# Editing a minibinder against the copper chaperone PCu(A)C

The surface we will follow lies on PCu(A)C, a bacterial copper chaperone. It is a patch of strands bordered by loops, where methionines and histidines sit among alanines, prolines and arginines.

Here is the target: MKRRWMMVLLAAALTGAAAQATAEQAPMGVSLERPWARASIGTSRPAAAYLTIINRGLEPARLVDITTPLAGRAEVHLTVKTDNVMRMEQVERLDVPPGGRVVFEPGGLHIMLLDLRQPLTKGGTLPLTLRFSGGGSIDASVPVFGPGARGPDR

And here is the starting minibinder, 67 residues long: EDFDEDKIEEHAEILKDFYKDNGGDITEEEIFEYLMIGKGPDFVIRKEDFPETVLERILEKVEELLQ

The two are predicted to dock like this:
Amino acid sequence: MKRRWMMVLLAAALTGAAAQATAEQAPMGVSLERPWARASIGTSRPAAAYLTIINRGLEPARLVDITTPLAGRAEVHLTVKTDNVMRMEQVERLDVPPGGRVVFEPGGLHIMLLDLRQPLTKGGTLPLTLRFSGGGSIDASVPVFGPGARGPDR
Amino acid sequence: EDFDEDKIEEHAEILKDFYKDNGGDITEEEIFEYLMIGKGPDFVIRKEDFPETVLERILEKVEELLQ
Repeated sequence: MKRRWMMVLLAAALTGAAAQATAEQAPMGVSLERPWARASIGTSRPAAAYLTIINRGLEPARLVDITTPLAGRAEVHLTVKTDNVMRMEQVERLDVPPGGRVVFEPGGLHIMLLDLRQPLTKGGTLPLTLRFSGGGSIDASVPVFGPGARGPDR
Repeated sequence: EDFDEDKIEEHAEILKDFYKDNGGDITEEEIFEYLMIGKGPDFVIRKEDFPETVLERILEKVEELLQ
């Protein structure tokens, strides 16, 4: 009656430990710094979030998608200001050069959150997922500050 | 539309919290950005088509609401 292999049960346990490895990984050498968002005005107006993307890798990193459970859409926009014109342009793809960085800040690049499903409240958090063309992604828990905030330190 | 007199007070009521959160300081550029975000993507403002008096009136009303 000893024809059963006890190793099969041990292999199942090891398989369980291997299943804890996630498929979602940051692109090699890419990280985020200083994430922050302004509190929204209810859900009727868009909200904005900011961060810095740093690429210490040897290859360009291309941001191709941003998602959050708190909004219907999240898009990269650039505020363009000249002497006579102000506009917002959607940036459909954003390249971070090797060894470079891209800064999101008021008056420049921002993540515009459209069709908010709930308000962003001061002291809360905004979960974001940034996806890159190589299949890597980065999850961020973005702290929400006051509606007039100028950064995470002010 | 957003520059109507009725809208001046609405904008000022919203922006007074920005002003207060920043120690009683809000710039013309910050008022512009608030208006741009409120319009959503693909919005374009020509500075010559945006009455400068509207920005001044918003800021004056903000300061009045905080007195």

Nothing was measured in a laboratory: every structure and outcome here was computed. Each trial edited the best design so far, which I'll call the parent sequence, and edits were carried forward only where I say so.

## Trial 1: F18Y/D21E

We begin in the binder's first helix, where F18Y/D21E added a hydroxyl and lengthened an acid. The starting design had no reliable placement on the target, so the old contacts were unknown. This variant was predicted to be a weaker binder than the parent sequence. Its placement was uncertain too, leaving the drop unexplained.

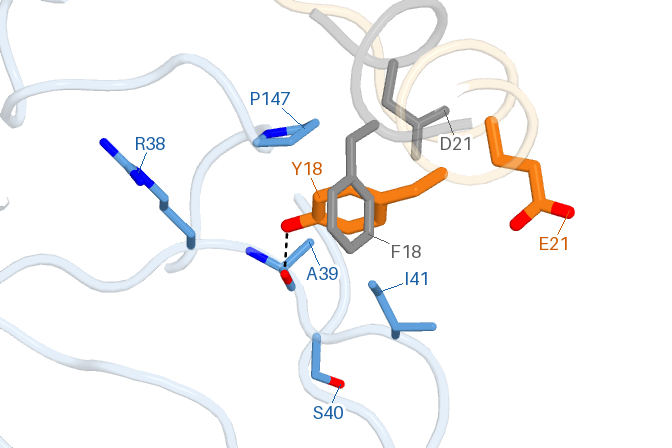
F18Y/D21E near target R38, I41 and P147, with the old binder laid onto the new pose, old side chains gray, new ones orange and target residues blue. Here and below, any dashes link polar atoms that lie close in one sampled model; a bond that most other predictions lack is treated as absent in the text.

## Trial 2: E29Y/V44I

E29Y/V44I put an aromatic ring in the second helix and enlarged a loop residue, neither position having known partners. In terms of modelled binding, the variant was roughly on par with the parent sequence. There was still no dependable pose to interpret.

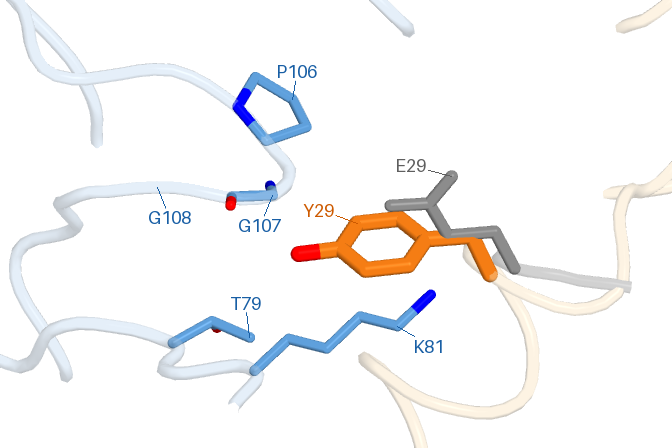
E29Y near target T79, K81 and P106.

## Trial 3: I37M

I37M replaced a branched side chain in the second helix, its contacts unknown, with a longer, flexible one. The variant was predicted to associate more readily than the parent sequence, and took its place. A credible pose emerged, with binder M37 against the target's P46 and M112. Methionine may have suited that nonpolar spot in this sequence context.

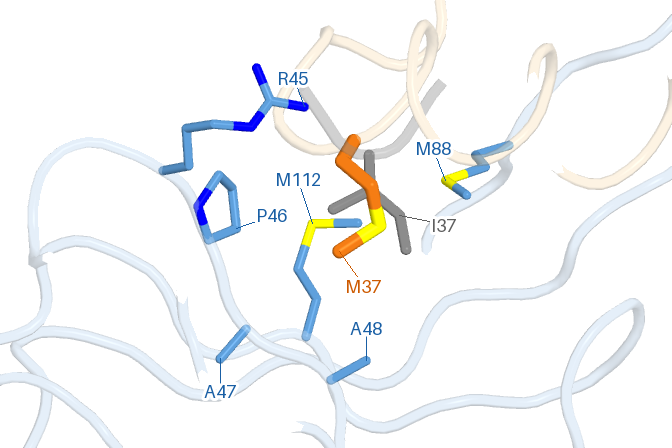
I37M among target P46, A48, M88 and M112.

## Trial 4: E30H/P41W

E30H/P41W changed a second-helix glutamate, salt-bridged to the target's R150, and a loop proline that grazed target M88. Carrying both edits, the modelled complex appeared far less stable than with the parent sequence. It no longer had a reliable pose. Losing the charge pair or accommodating a bulky tryptophan could each have been responsible.

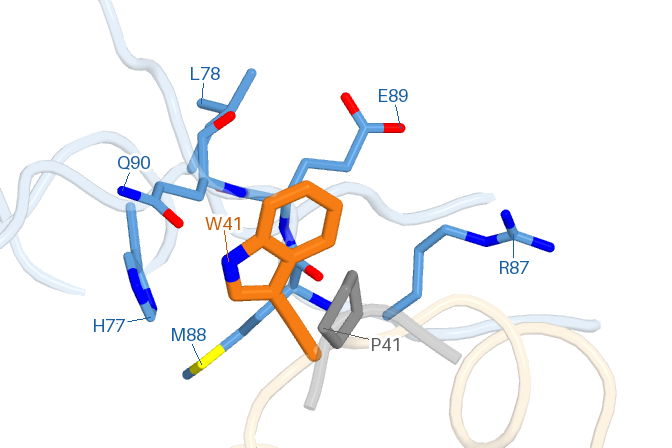
P41W near target H77, R87 and M88, with the variant laid onto the earlier pose.

## Trial 5: E33N/I45P

Now consider E33N/I45P. Binder E33, in the second helix, hydrogen-bonded to the backbone of target G107, while loop residue I45 paired backbone to backbone with target M86. Versus the parent sequence, the variant was predicted to bind far worse. Its position became uncertain. Proline lacks an amide hydrogen and may have disrupted that pairing, though E33N could also have contributed.

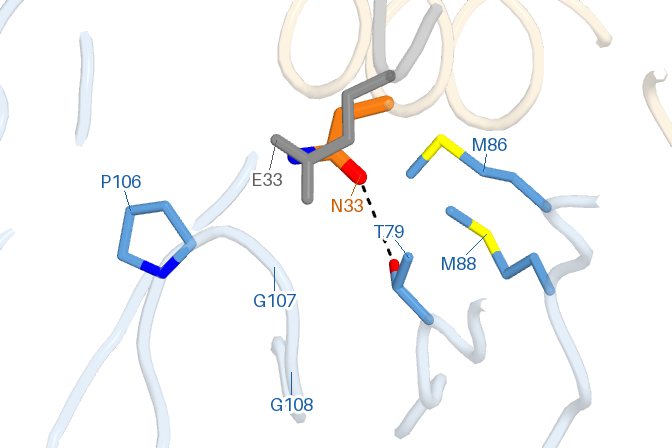
E33N near target M86, P106 and G107.

## Trial 6: F18Y/D25M

F18Y/D25M altered a ring resting on the target's G148 and a loop aspartate salt-bridged to target R150. For predicted binding, the pair was detrimental compared with the parent sequence. No trustworthy contacts remained to inspect. Methionine cannot make a salt bridge, but the tyrosine might equally have been the cause.

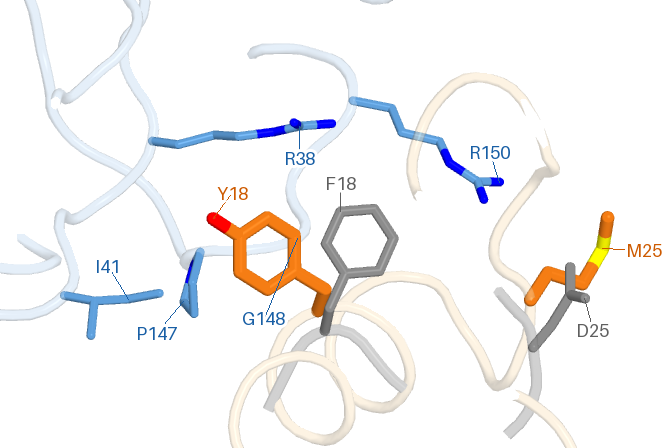
F18Y/D25M near target P147, G148 and R150.

## Trial 7: M36Q/M37I

M36Q/M37I replaced neighbouring methionines in the second helix. The first lay against target M86, R87 and M88, the second against target P46 and M112. This variant was predicted to be a far stronger binder than the parent sequence, and both edits were carried forward.

Binder Q36 kept the packing and added a hydrogen bond to the backbone of target M86, while I37 nestled against target A47, A48, M88 and H110. Binder Y34 let go of target R45, which instead met binder E10 through a salt bridge and I14 through packing. Binder D21 reached target P147.

Notice that position 37 was back to its original residue, so only Q36 separated this design from the start. Its amide plausibly helped fix the helix against the target strand.

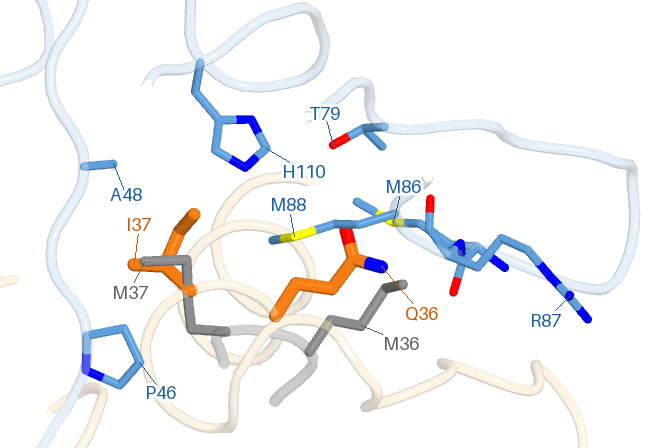
M36Q/M37I among target A48, M86, R87, M88 and H110.

## Trial 8: I14V/F18Y

Back in the first helix, I14V/F18Y shortened a side chain touching target I41 and R45, and hydroxylated the ring lying on target G148 and R150. In terms of expected binding, this made the binder far inferior to the parent sequence. The pose became unreliable. Thinner packing or the added polarity might have unsettled the helix.

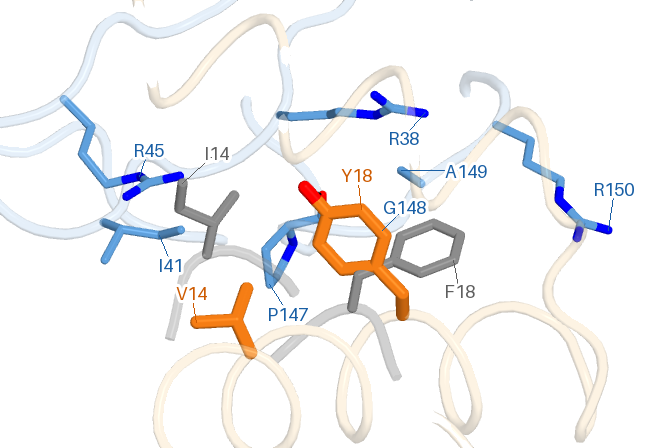
I14V/F18Y near target I41, R45, G148 and R150.

## Trial 9: F18Y

Here F18Y came alone, changing only that ring against target G148 and R150. The variant was predicted to associate far less readily than the parent sequence. It could not be placed with confidence, so the hydroxyl by itself did real harm, perhaps because it lacked room or a hydrogen-bond partner. It may also have contributed in trials 1, 6 and 8.

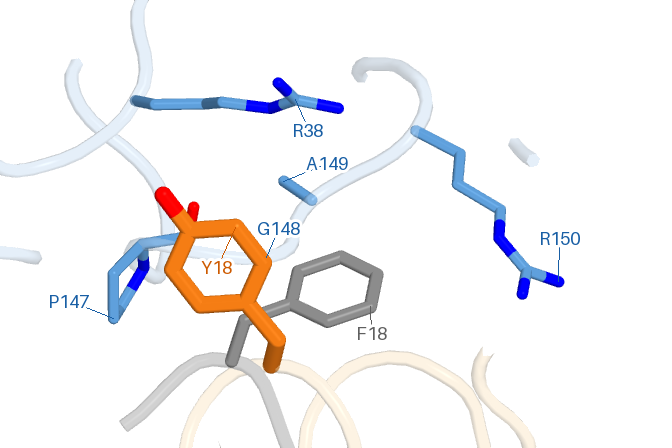
F18Y beside target R38, P147, G148 and R150.

## Trial 10: I37M/G40L

I37M/G40L changed the isoleucine seated on target A47, A48, M88 and H110, and a loop glycine that brushed target P46 and M112. With these edits, the computed complex looked much less stable than with the parent sequence. No clear pose survived. Methionine 37 had been accommodated before, which casts suspicion on leucine crowding the loop, although that earlier design lacked Q36.

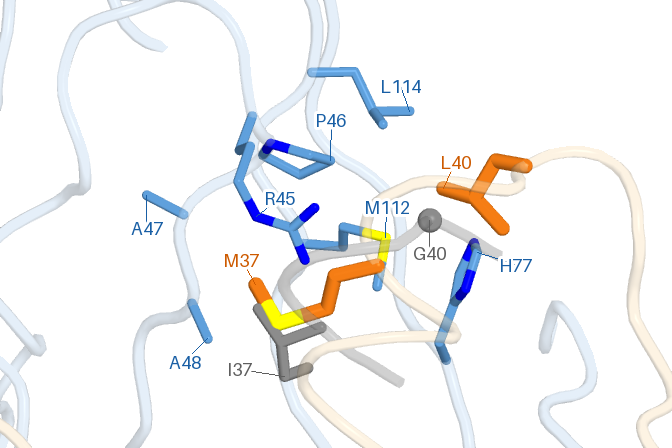
I37M/G40L near target P46, A48, H77 and M112.

## Trial 11: Q36M/V44P

Q36M/V44P replaced the glutamine hydrogen-bonded to target M86 and a loop valine leaning on target R87. Against the parent sequence, the variant was expected to bind far worse.

Binder M36 packed against target T79, M86, R87 and M88 without the hydrogen bond, and P44 only skimmed target M86 and R87. Target R45 traded its salt bridge to binder E10 for contact with binder Y34. Either edit could have loosened the hold on the strand.

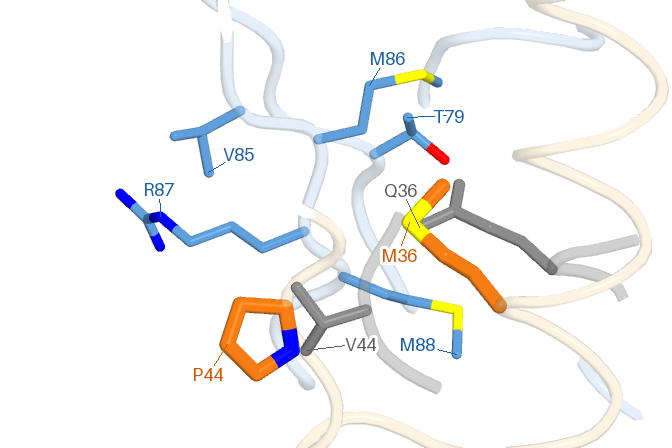
Q36M/V44P along target T79, M86, R87 and M88.

## Trial 12: D17V/I45Y

D17V/I45Y changed a first-helix aspartate touching target P147 and the isoleucine that both packed and backbone-paired with target M86. For modelled binding, this was strongly detrimental relative to the parent sequence.

Binder V17 still touched target P147, and Y45 kept the backbone bond but lost the packing. Binder E10 and I14 also parted from target R45. A poorly fitting tyrosine may have shifted the binder, though V17 cannot be cleared.

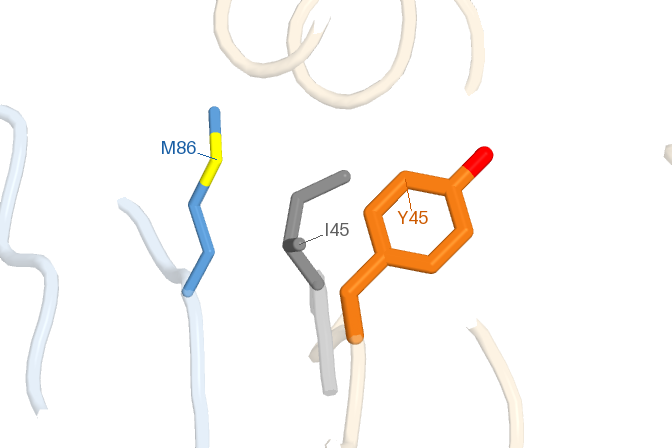
I45Y beside target M86.

## Trial 13: E30S/K47M

E30S/K47M removed an acid paired with target R150 and a loop lysine that met target N84 through packing and a backbone hydrogen bond. The variant was computed to be a much weaker binder than the parent sequence. Its pose was unresolved. Methionine could in principle keep a backbone bond, so the missing salt bridge seems the likelier cause.

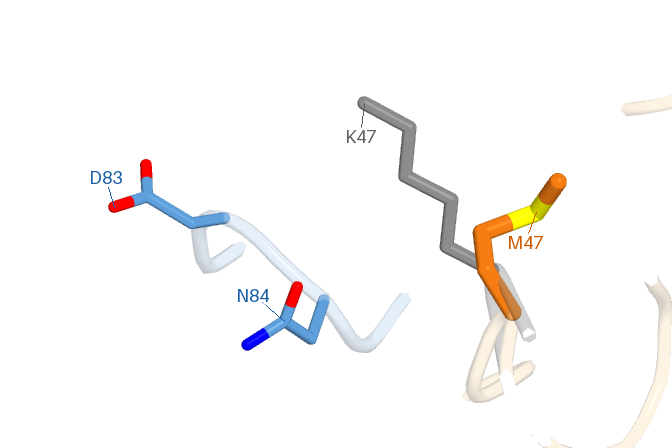
K47M near target D83 and N84, with the variant overlaid on the earlier pose.

## Trial 14: E33K/I37T

E33K/I37T reversed a charge lying against target M86, P106 and G107, and put a smaller, polar residue where isoleucine met target A47, A48, M88 and H110. In predicted binding, the result was far inferior to the parent sequence. No placement was convincing. Lysine may have been unwelcome on this arginine-rich face, and threonine may have underfilled a largely nonpolar site.

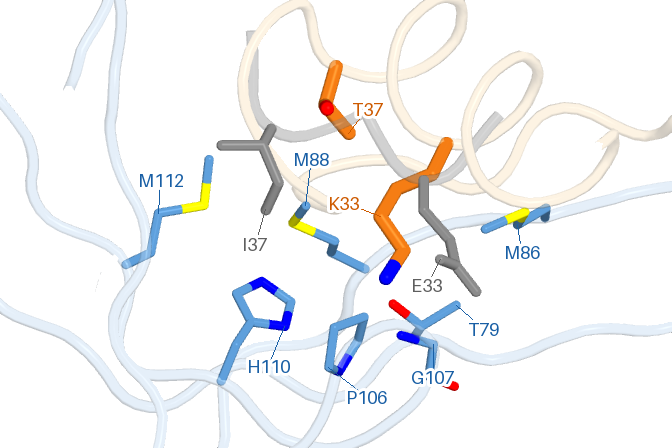
E33K/I37T near target M88, P106, G107 and H110, with the variant laid onto the earlier pose.

## Trial 15: I45V

I45V trimmed one carbon from the loop residue lying against target M86. The variant was expected to associate much less readily than the parent sequence.

Binder V45 kept both the backbone bond and the packing, so the local contacts don't explain this. Farther off, binder F18 gained contacts with target I41, P147 and G148, while binder E10 and I14 lost target R45. The shorter side chain may have let the whole binder shift.

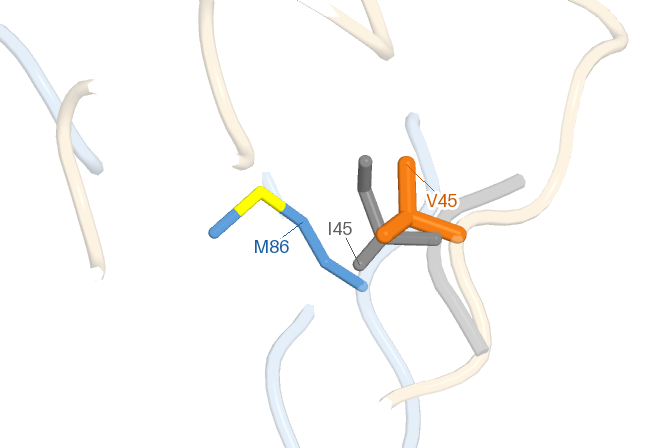
I45V beside target M86.

## Trial 16: N22E/E30D

N22E/E30D edited partners of the target's R150. Binder N22, in the first helix, hydrogen-bonded to it and to the backbone of target G148, while E30 supplied a salt bridge. Carrying these edits, the predicted complex appeared far less stable than with the parent sequence. The pose was lost. Negative charge alone apparently did not suffice: glutamate lacks asparagine's side-chain donor, and aspartate has less reach than glutamate.

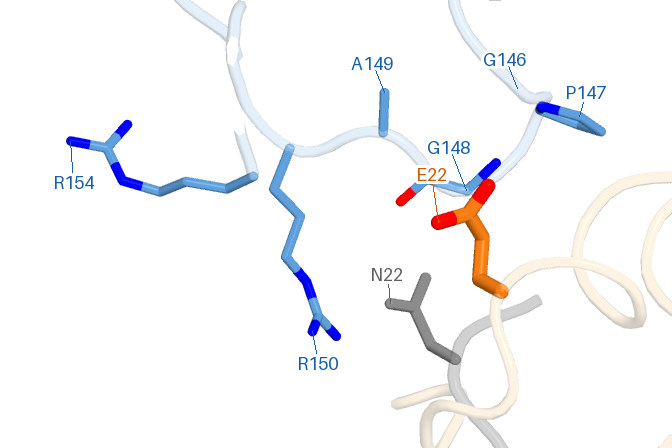
N22E near target P147, G148 and R150, with the variant overlaid on the earlier pose.

## Trial 17: G38F/I45R

G38F/I45R replaced a second-helix glycine, whose backbone hydrogen-bonded to target R45, and the isoleucine on target M86. Versus the parent sequence, the variant was modelled as binding far worse. It had no dependable pose. A charged side chain may have suited the target's methionine poorly, or the rigid phenyl ring may have fitted badly.

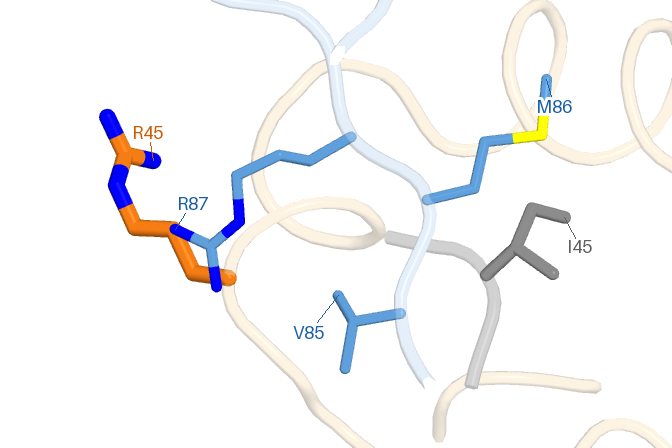
I45R near target V85, M86 and R87, with the variant laid onto the earlier pose.

## Trial 18: Q36L/G38K

Q36L/G38K changed the glutamine bonded to the backbone of target M86 and the glycine bonded to target R45. For predicted binding, the pair was beneficial relative to the parent sequence, and both edits were kept.

Binder L36 covered target M86, R87 and M88 without a hydrogen bond, so that bond was dispensable here. Binder K38 lay on target I41 and hydrogen-bonded to the backbone of target P46, while binder I37 exchanged target M88 for M112. Leucine's compact shape or lysine's flexible reach could explain the gain, but neither was tested alone.

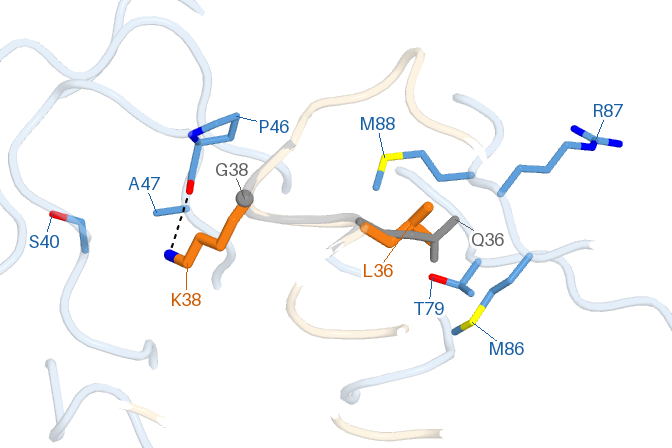
Q36L/G38K among target P46, M86, R87 and M88.

## What this target wants from a binder

The best design came from trial 18: EDFDEDKIEEHAEILKDFYKDNGGDITEEEIFEYLLIKKGPDFVIRKEDFPETVLERILEKVEELLQ

It differed from the start only by M36L/G38K, yet it had a confident interface and far better predicted binding.

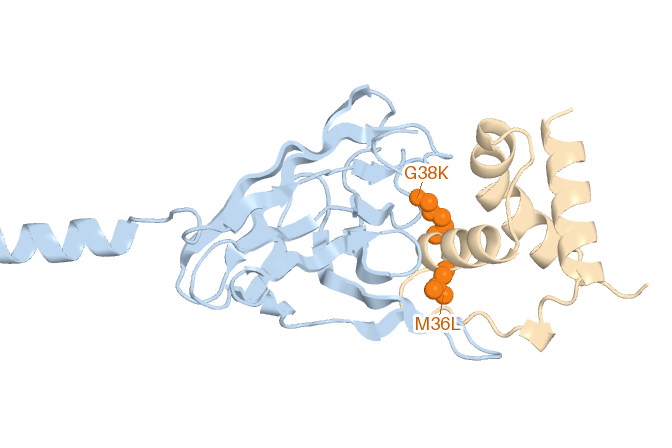
The whole final complex, with the target pale blue, the binder pale orange and the side chains changed by M36L/G38K as orange spheres.

At the centre, the predictions favored a helix laying nonpolar side chains on the target's strands: L36 on target M86 through M88, and I37 on target A47, A48, H110 and M112. Glutamine also served at 36, and leucine succeeded in company with K38, which reached target I41 and P46. In the following loop, the binder's I45 and K47 paired their backbones with target M86 and N84, and isoleucine was preferred at 45 even over valine.

Around the edge, they favored acids facing the target's basic residues: binder E10, E29, E30 and E33 met target R45, K81, R150 and R38, respectively. By the target's G148, they favored a plain phenyl ring at binder position 18 and an amide at 22.

The clearest things to avoid were F18Y and I45V, each predicted to be very costly alone. More tentatively, because these edits came in pairs, the predictions argued against replacing E30 or E33, putting threonine at 37, and introducing bulky residues or new prolines into the binder's loop from 40 to 45.